# A nanobody against a bacterial relaxase domain

The starting design is a 125-residue nanobody resting against a mostly helical surface of a bacterial Relaxase/Mobilization nuclease domain protein.

Target: MILTALPFLPFLEQNAHRAAEQTATVPEYPRNIRERLQGKKAVQTTPEKDGIQRMVDRAAKRAEGKGAGYDCWAAVHNLKQMAATVAAYGQYGYSPEELDAALVSANADLQDSTAKLKALDAAIREKKELQTQVLAYAKTKPARDGLKAQKTEKARSAYRERHESDFIIADAATRYFRAHGVSKLPSHKALQAEIERLTAEKNAHYNEYREKKARVKELHTVKSNLSQILQGEKDREKKHEHER

Starting binder: QVQLVESGGGVVQPGRSLRLSCAASGSTSGILRMGWYRQAPGKQRELVASIGTSSGYTNYADSVKGRFTISRDNSKNTMYLQMNSLKPEDTAVYYCYADARPSGSRYLLLGRLYWGQGTQVTVSS

This is the structural model for those sequences.
């Protein structure tokens, strides 16, 4: 039997509530400015569209020279992200110990999907390159046939000079076929059908890849935010012990 | 809801083989990955192997590469761990797990790890 993180959830909700109270003690910032920043941000960066964002280390940003306006924004931002993190974690069945295992699993799935998409892209690119060479070679057939019709080596040399561009193309295509082990040229139609099939397969897997990538990102963000939430609680508990 | 039932553990001599099985039942369409963790006495659980349910791609701990093989029977929703050339350090409780996304979730990260009850593998002379 595996225990879930459900007993841990009320603790995290309490920490989010305490952080909100602590953020509420931030010096009053002109409401007009806050509303402008939030309004523009909310239109462009709603939590449901952008997902959970990383919380800001406010002390580190102050040490970097960020001013009170930034700190006020960061306080509100961290409140929103803490609430979102706790809500998302409350919907998980992962215990804290299981979060690392969940990340390992999610990363393995992303690697699998990435490798599959990369292989499909490489296959499509290879078929398109071959298709280009087959088409280019096919266009040189009148010149190649014309060369065969020449009766002397002198006439063939002159013919090659007059049609130099065609033979450069034909020779390049022949080198390509040799380098890639192409002994029998596939038809343009067969190549186009294969390219279309591979492209459809890639498109069918793309949404799956996007979901796996988003899952890895969100699990990392949740882990990072939870670490900050728990560290902040430790710091507040240590302060209360010293003040008593 | 996913239920996992393990079998195949036991006591064997070093160098011998065992095959673990894990049958999944319930809402199995949401399972993204299945695998095995193990836990020796006094140690934390460690990943042994995992396999993607759609991709079939496998992942192994370095300590078991070349000796263990994970596989899945698509028709039975059953996962296997073939353990060859067993060593005393392979002694542990082996747990099957499944990483599953709940049906109907709009959040991509909403998931749950399901664990089997564990099966003891003991390698000793």
């Amino acid at each position: 039997m595996i225990l879930t993180a459900l007993p841990f959830l009320p603790f995290l909700e309490q920490n989010a509530h305490r952080a909100a109270e602590q953020t509420a003690t931030v010096p009053e910032y002109p409401r007009n400015i806050r509303e402008r920043l939030q309004g523009k941000k909310a239109v462009q960066t709603t939590p449901e569209k952008d997902g959970i964002q990383r919380m800001v280390d406010r002390a580190a940003k102050r040490a970097e020279g960020k001013g009170a306006g930034y700190d006020c924004w960061a306080a509100v931002h961290n409140l929103k992200q803490m609430a979102a993190t706790v809500a998302a974690y409350g919907q998980y069945g992962y215990s804290p110990e299981e979060l690392d295992a969940a990340l390992v699993s999610a990363n393995a799935d992303l690697q699998d999907s990435t490798a599959k998409l990369k292989a499909l892209d490489a296959a499509i690119r290879e078929k398109k390159e071959l298709q280009t060479q087959v088409l280019a070679y096919a266009k040189t057939k009148p010149a190649r046939d014309g060369l065969k019709a020449q009766k002397t080596e002198k006439a063939r040399s002159a013919y090659r000079e007059r049609h130099e561009s065609d033979f450069i193309i034909a020779d390049a295509a022949t080198r390509y076929f040799r380098a890639h082990g192409v002994s029998k040229l596939p038809s343009h139609k067969a190549l186009q059908a294969e390219i279309e099939r591979l492209t459809a397969e890639k498109n069918a897997h793309y949404n799956e890849y996007r979901e796996k990538k988003a899952r890895v990102k969100e699990l990392h963000t949740v882990k990072s935010n939870l670490s900050q939430i728990l560290q902040g609680e430790k710091d507040r508990e240590k302060k209360h012990e010293h003040e008593r | 809801q996913v239920q996992l039932v393990e079998s195949g553990g036991g006591v064997v001599q070093p160098g011998r083989s065992l095959r673990l099985s894990c049958a999944a039942s319930g809402s199995t369409s949401g399972i993204l990955r299945m695998g095995w963790y193990r836990q020796a006495p006094g140690k934390q659980r460690e990943l042994v192997a995992s396999i993607g349910t759609s991709s079939g791609y496998t992942n192994y701990a370095d300590s078991v590469k070349g000796r263990f093989t994970i596989s899945r029977d698509n028709s039975k929703n059953t996962m296997y761990l073939q353990m060859n050339s067993l060593k005393p350090e392979d002694t542990a409780v082996y747990y099957c797990y499944a990483d599953a996304r709940p049906s109907g979730s709009r959040y991509l990260l909403l998931g749950r790890l399901y664990w089997g009850q564990g099966t003891q593998v003991t390698v000793s002379s």

Residues are numbered sequentially along each chain, without an antibody numbering scheme. Every structure and every verdict on binding here is computed, not measured.

In CDR1, the binder's R33 forms salt bridges with target D109 and D112, while S55 and Y57 of CDR2 also meet target D112. From CDR3, D99 and R101 pair with target R215 and E211 respectively, L109 lies against target R215 and E218, and L113 covers target Y94, E98 and A101. The framework's W115 hydrogen-bonds to target E98.

## CDR3 and the helical face

Should we expect D99H, in CDR3, to boost binding?

Result: No, expect essentially no change. The aspartate hydrogen-bonds to target Y94 and S105 and pairs with R215, but sits near the target's like-charged D109. Histidine gives up the Y94 bond and the salt bridge, rests on target A102 and S105, and hydrogen-bonds to S105 and R215. Gains and losses seem to cancel, and the starting design stays.

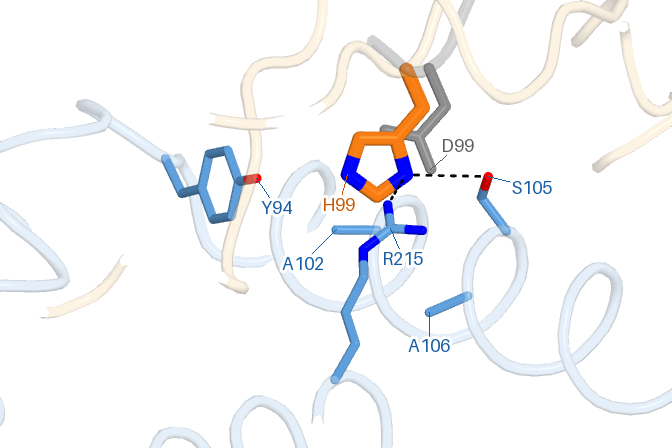
D99H near target Y94, A102, S105 and R215, with the old side chain gray, the new one orange and target residues blue. Only one of the repeated predictions is pictured each time, with dashes for its possible hydrogen bonds; a bond that most other predictions lack is treated as absent in the text.

Does the binder bind better with S54Y in CDR2 and R112W in CDR3?

Result: No, it is predicted to bind far worse. The serine only grazes target E208, and the arginine target G93 and Y94. Large rings might crowd these margins, but the candidate has no reliable placement to inspect. Both edits are dropped.

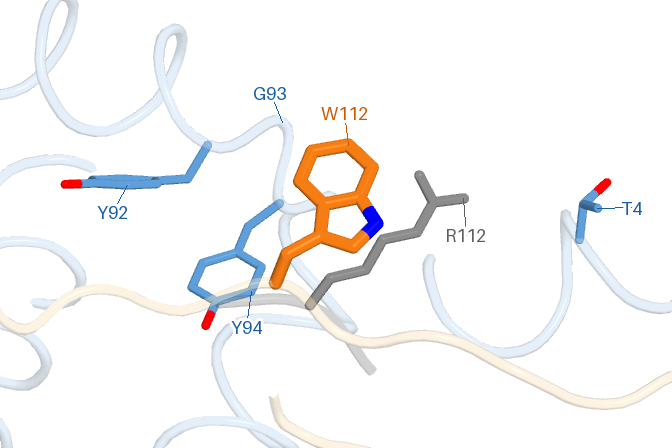
R112W beside target Y92, G93 and Y94.

Do L110A and L113I, both in CDR3, reduce affinity?

Result: No, they raise the predicted affinity. Position 110 makes only glancing contact before and after. Isoleucine at 113 keeps the leucine's contacts with target Y94, E98 and A101 and adds A102, although the binder's W115 loses its hydrogen bond. The branched side chain may fit this patch more closely, but either edit could be responsible. This becomes the best design so far.

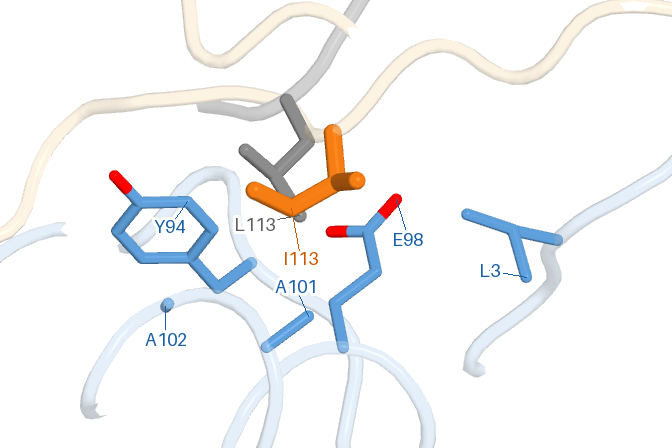
L113I among target Y94, E98, A101 and A102.

## CDR2 and the CDR3 loop

Do G52Q and Y57W in CDR2, with Y107F in CDR3, raise, lower or preserve binding?

Result: They sharply lower predicted binding, and no dependable pose emerges. Beforehand, the binder's G52 brushes target D112, Y57 lies on target D112 and A115, and Y107 on target Q91. Extra bulk near the target's D112 is one possible cause, though the lost tyrosine hydroxyl could also matter. None is kept.

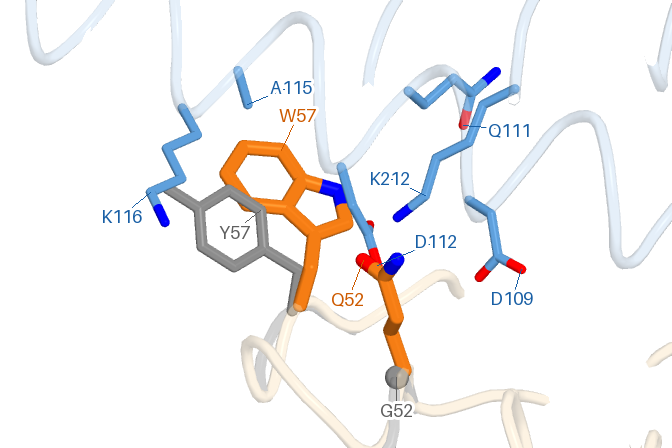
Y57W and G52Q near target D109, D112 and A115, with the variant laid onto the earlier pose.

Would you expect S55N in CDR2, with L109N and I113N in CDR3, to loosen the hold?

Result: Yes, the modelled hold loosens greatly. Position 55 loses its hydrogen bond to target D112, and position 113 retains only a faint touch on target Y94. The pose shifts, and the binder's R33 loses its salt bridge to target D112. The asparagine at 109 gains hydrogen bonds to target R215 and E218, but these apparently cannot repay the losses. The candidate is set aside.

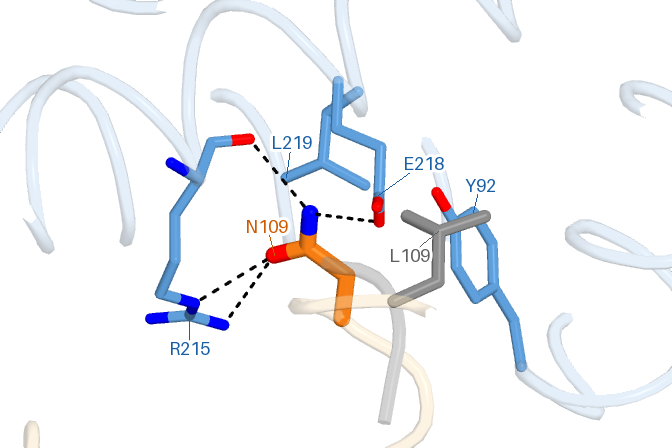
L109N near target Y92, R215, E218 and L219, with the old binder laid onto the new pose.

## Contacts along the target's E98 to D112 stretch

Should we expect R33L in CDR1, with L108F and R112Y in CDR3, to boost binding?

Result: No, expect a steep decline, with no trustworthy pose. Leucine cannot reproduce the arginine's salt bridges to target D109 and D112. That is a plausible cause, but two lightly touching positions also become aromatic, 108 near target R215 and 112 near target Y94. All three edits are discarded.

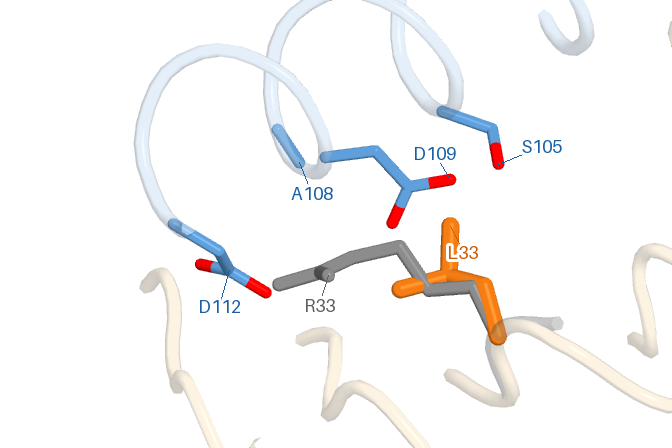
R33L facing target S105, A108, D109 and D112, with the variant laid onto the earlier pose.

Does the binder bind better with R101W and I113H in CDR3?

Result: No, the prediction is far worse, and the placement is uncertain. Removing the arginine should relieve its closeness to the target's positive R215. However, tryptophan is bulky, and histidine puts a polar ring where isoleucine fits against target Y94, E98, A101 and A102. Neither edit is kept.

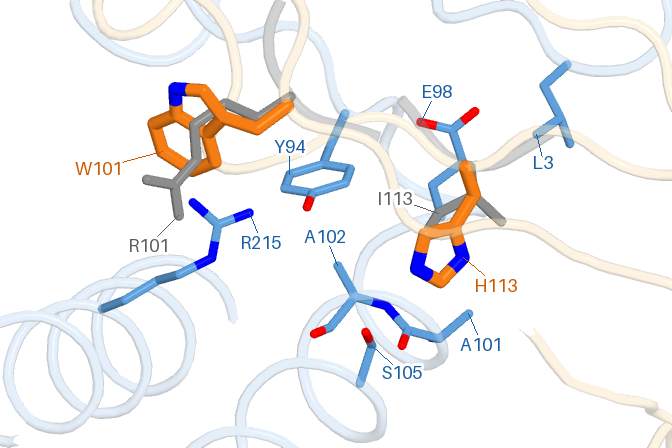
I113H and R101W near target Y94, E98, A102 and R215, with the variant laid onto the earlier pose.

Does I113H reduce affinity when paired with D99T?

Result: Yes, predicted affinity drops heavily, again without a credible pose. Threonine replaces the aspartate that hydrogen-bonds to target Y94 and S105. All three candidates with a polar residue at 113 fare badly, suggesting a hydrophobic preference there, though none tests it alone. The pair is dropped.

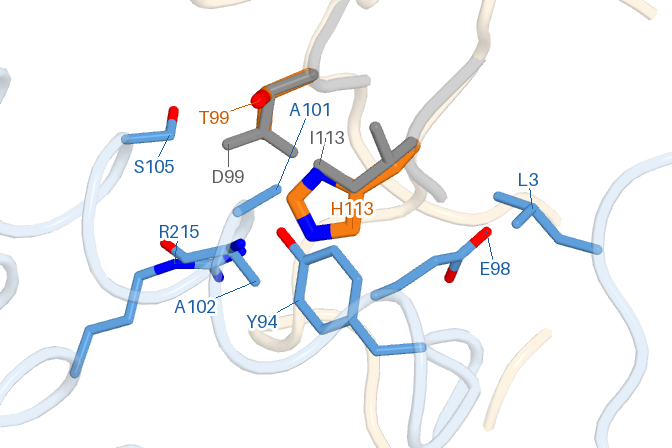
I113H and D99T near target Y94, A101, A102 and S105, with the variant laid onto the earlier pose.

Do L32M in CDR1, Y57G in CDR2 and Y97F in CDR3 raise, lower or preserve binding?

Result: They raise predicted binding. The leucine only skims target D109, whereas the flexible methionine settles against target R215. Glycine gives up the tyrosine's packing on target D112 and A115, and position 97 loses its faint touch on target S105. The binder's G111 also gains a backbone hydrogen bond with target Y92. Credit cannot be divided, but the ring at 57 appears dispensable. This is now the best design so far.

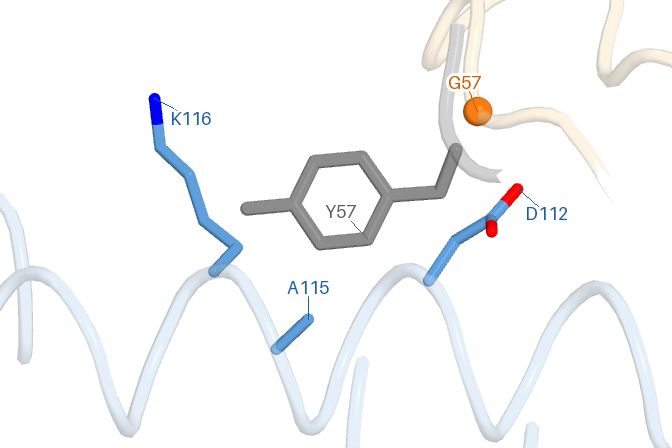
Y57G beside target D112, A115 and K116.

Would you expect S50F in CDR2 and G111E in CDR3 to loosen the hold?

Result: Yes, the computed hold is much looser, with no convincing pose. The serine just reaches target A108 and may leave little room for a ring. The glycine bonds to the backbone of target Y92, possibly in a shape that glutamate adopts less easily. Both edits are left behind.

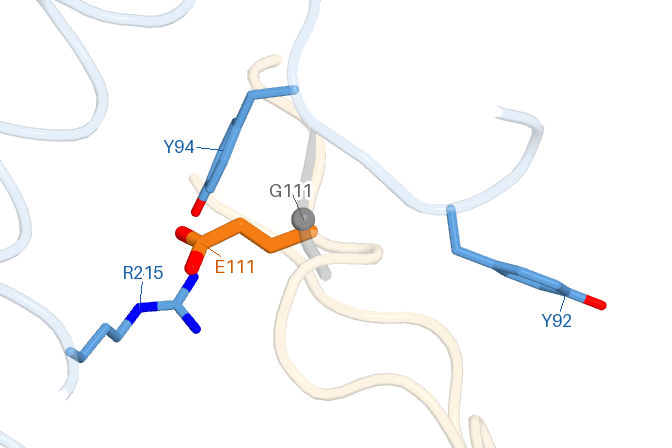
G111E near target Y92, Y94 and R215, with the variant laid onto the earlier pose.

Should we expect R33K in CDR1, with A110D and R112Y in CDR3, to boost binding?

Result: No, expect a large decline, and no firm placement. Lysine keeps the charge but lacks arginine's broad, forked end for engaging target D109 and D112. Aspartate adds charge where alanine's backbone bonds to target R215, and 112 again becomes aromatic. Any of these could hurt, and none is kept.

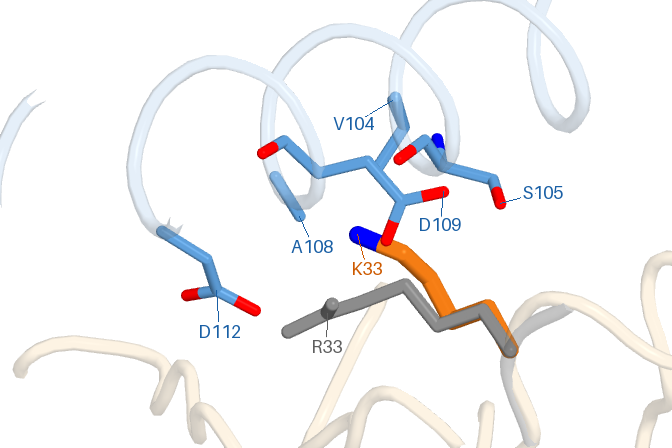
R33K facing target S105, A108, D109 and D112, with the variant laid onto the earlier pose.

## CDR3 around target Y94 and R215

Does the binder bind better with L109G and A110L?

Result: No, it is predicted to bind about the same. Position 109 trades packing on target E218, L219 and V222 for a backbone hydrogen bond to E218. Position 110 trades its backbone bond to target R215 for packing on target A88 and Y92. The loop seems to redistribute its contacts, and the best design so far stands.

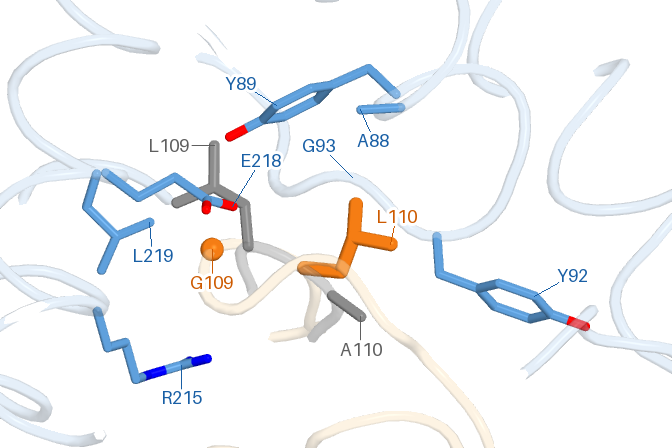
L109G and A110L near target A88, Y92, R215 and E218, with the old binder laid onto the new pose.

Does L108R, in the same loop, reduce affinity?

Result: No, predicted affinity stays about level. Arginine keeps the leucine's backbone bond to target R215 and adds salt bridges with target E211 and E218, while the binder's L109 loses contact with target V222. Surface salt bridges often gain little because they displace water, which may apply here. The edit is not retained.

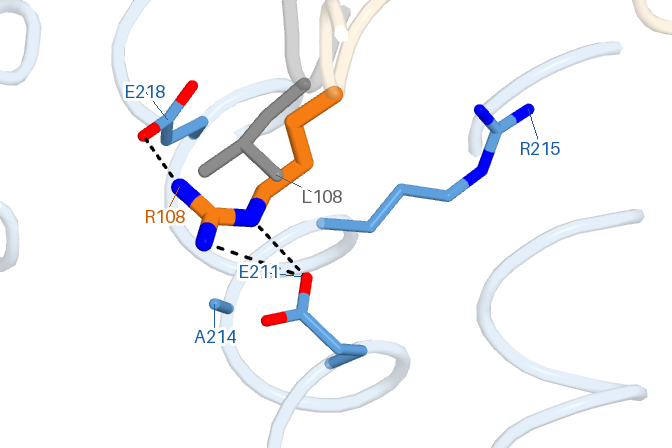
L108R among target E211, A214, R215 and E218.

Does D99H, made on the best design so far, raise, lower or preserve binding?

Result: It raises predicted binding. Histidine again gives up the hydrogen bond to target Y94, keeps one to S105 and adds packing on A102. The pose shifts: the binder's L108 moves onto target A88 and Q91, and its L109 stops packing on target E218, L219 and V222. The same edit was neutral earlier, so context matters. Perhaps it costs less now that the aspartate has no salt bridge with target R215 to surrender. The edit is carried forward.

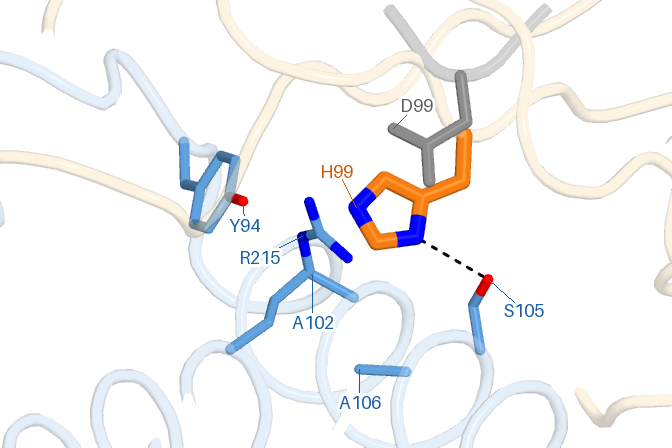
D99H near target Y94, A102, S105 and R215.

Would you expect L109Q, in CDR3, to loosen the hold?

Result: No, the predicted hold is much the same. Both side chains lie on target A214 and R215, and both backbones hydrogen-bond to target R215 and E218. Glutamine adds packing on target E218, while the binder's Y107 leaves target T46. The backbone may matter more than the side chain here, and leucine stays.

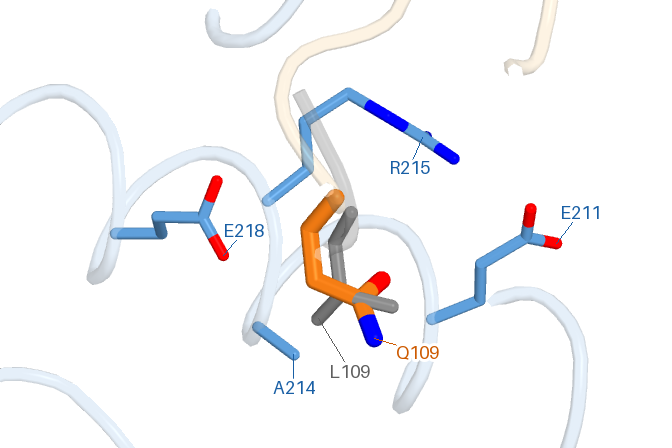
L109Q beside target E211, A214, R215 and E218.

Should we expect N59L in CDR2, with Y107S and G111L in CDR3, to boost binding?

Result: No, expect a decline. Position 59 remains marginal, and serine loses the tyrosine's packing on target T46 and E48. Leucine at 111 keeps the backbone bond to target Y94 and reaches target R215. However, the pose shifts, parting the binder's M32 from target R215 and its R101 from target E211. These losses probably outweigh the gains, and the edits are dropped.

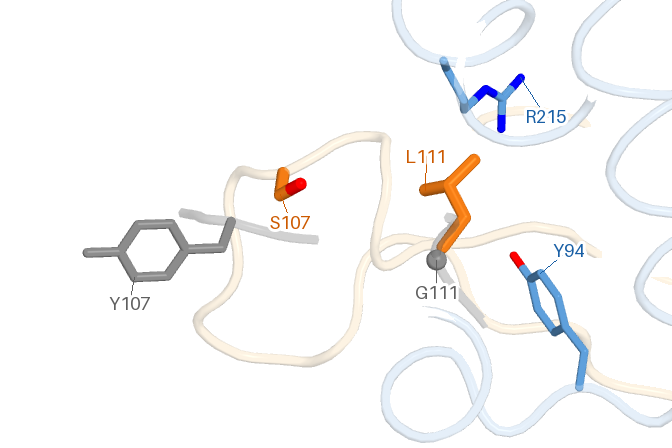
Y107S and G111L with target Y94 and R215, with the old binder laid onto the new pose.

## What this target wants from a binder

The best design overall carries L32M, Y57G, Y97F, D99H, L110A and L113I. It is predicted to bind far better than the start, with a confidently modelled interface.

Final binder: QVQLVESGGGVVQPGRSLRLSCAASGSTSGIMRMGWYRQAPGKQRELVASIGTSSGGTNYADSVKGRFTISRDNSKNTMYLQMNSLKPEDTAVYYCFAHARPSGSRYLLAGRIYWGQGTQVTVSS

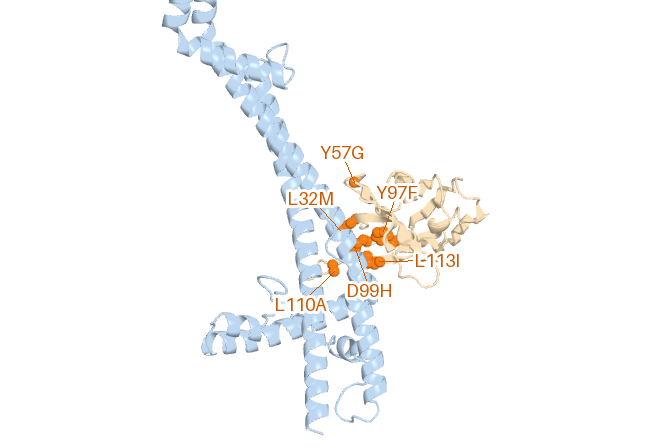
The final complex, with the target pale blue, the binder pale orange and side chains that differ from the start as orange spheres.

The predictions favor a binder with arginine at 33 and serine at 55 facing the target's acidic D109 and D112. They favor histidine at 99, given the other retained edits, and an aliphatic residue at 113, both against target A102. The binder's M32 lies on target R215, its R101 pairs with target E211, and its W115 meets target E98 and A101. In CDR3, the backbone of 109 to 111 bonds to target Y94, R215 and E218, and side chains at 108 to 110 have some freedom.

The predictions disfavor replacing the binder's R33 or G111, placing polar residues at 113 or aromatic ones at 112, and adding bulk to CDR2. These cautions come from combined edits, so each is tentative. Extra salt bridges or hydrogen bonds alone do not guarantee better predicted binding.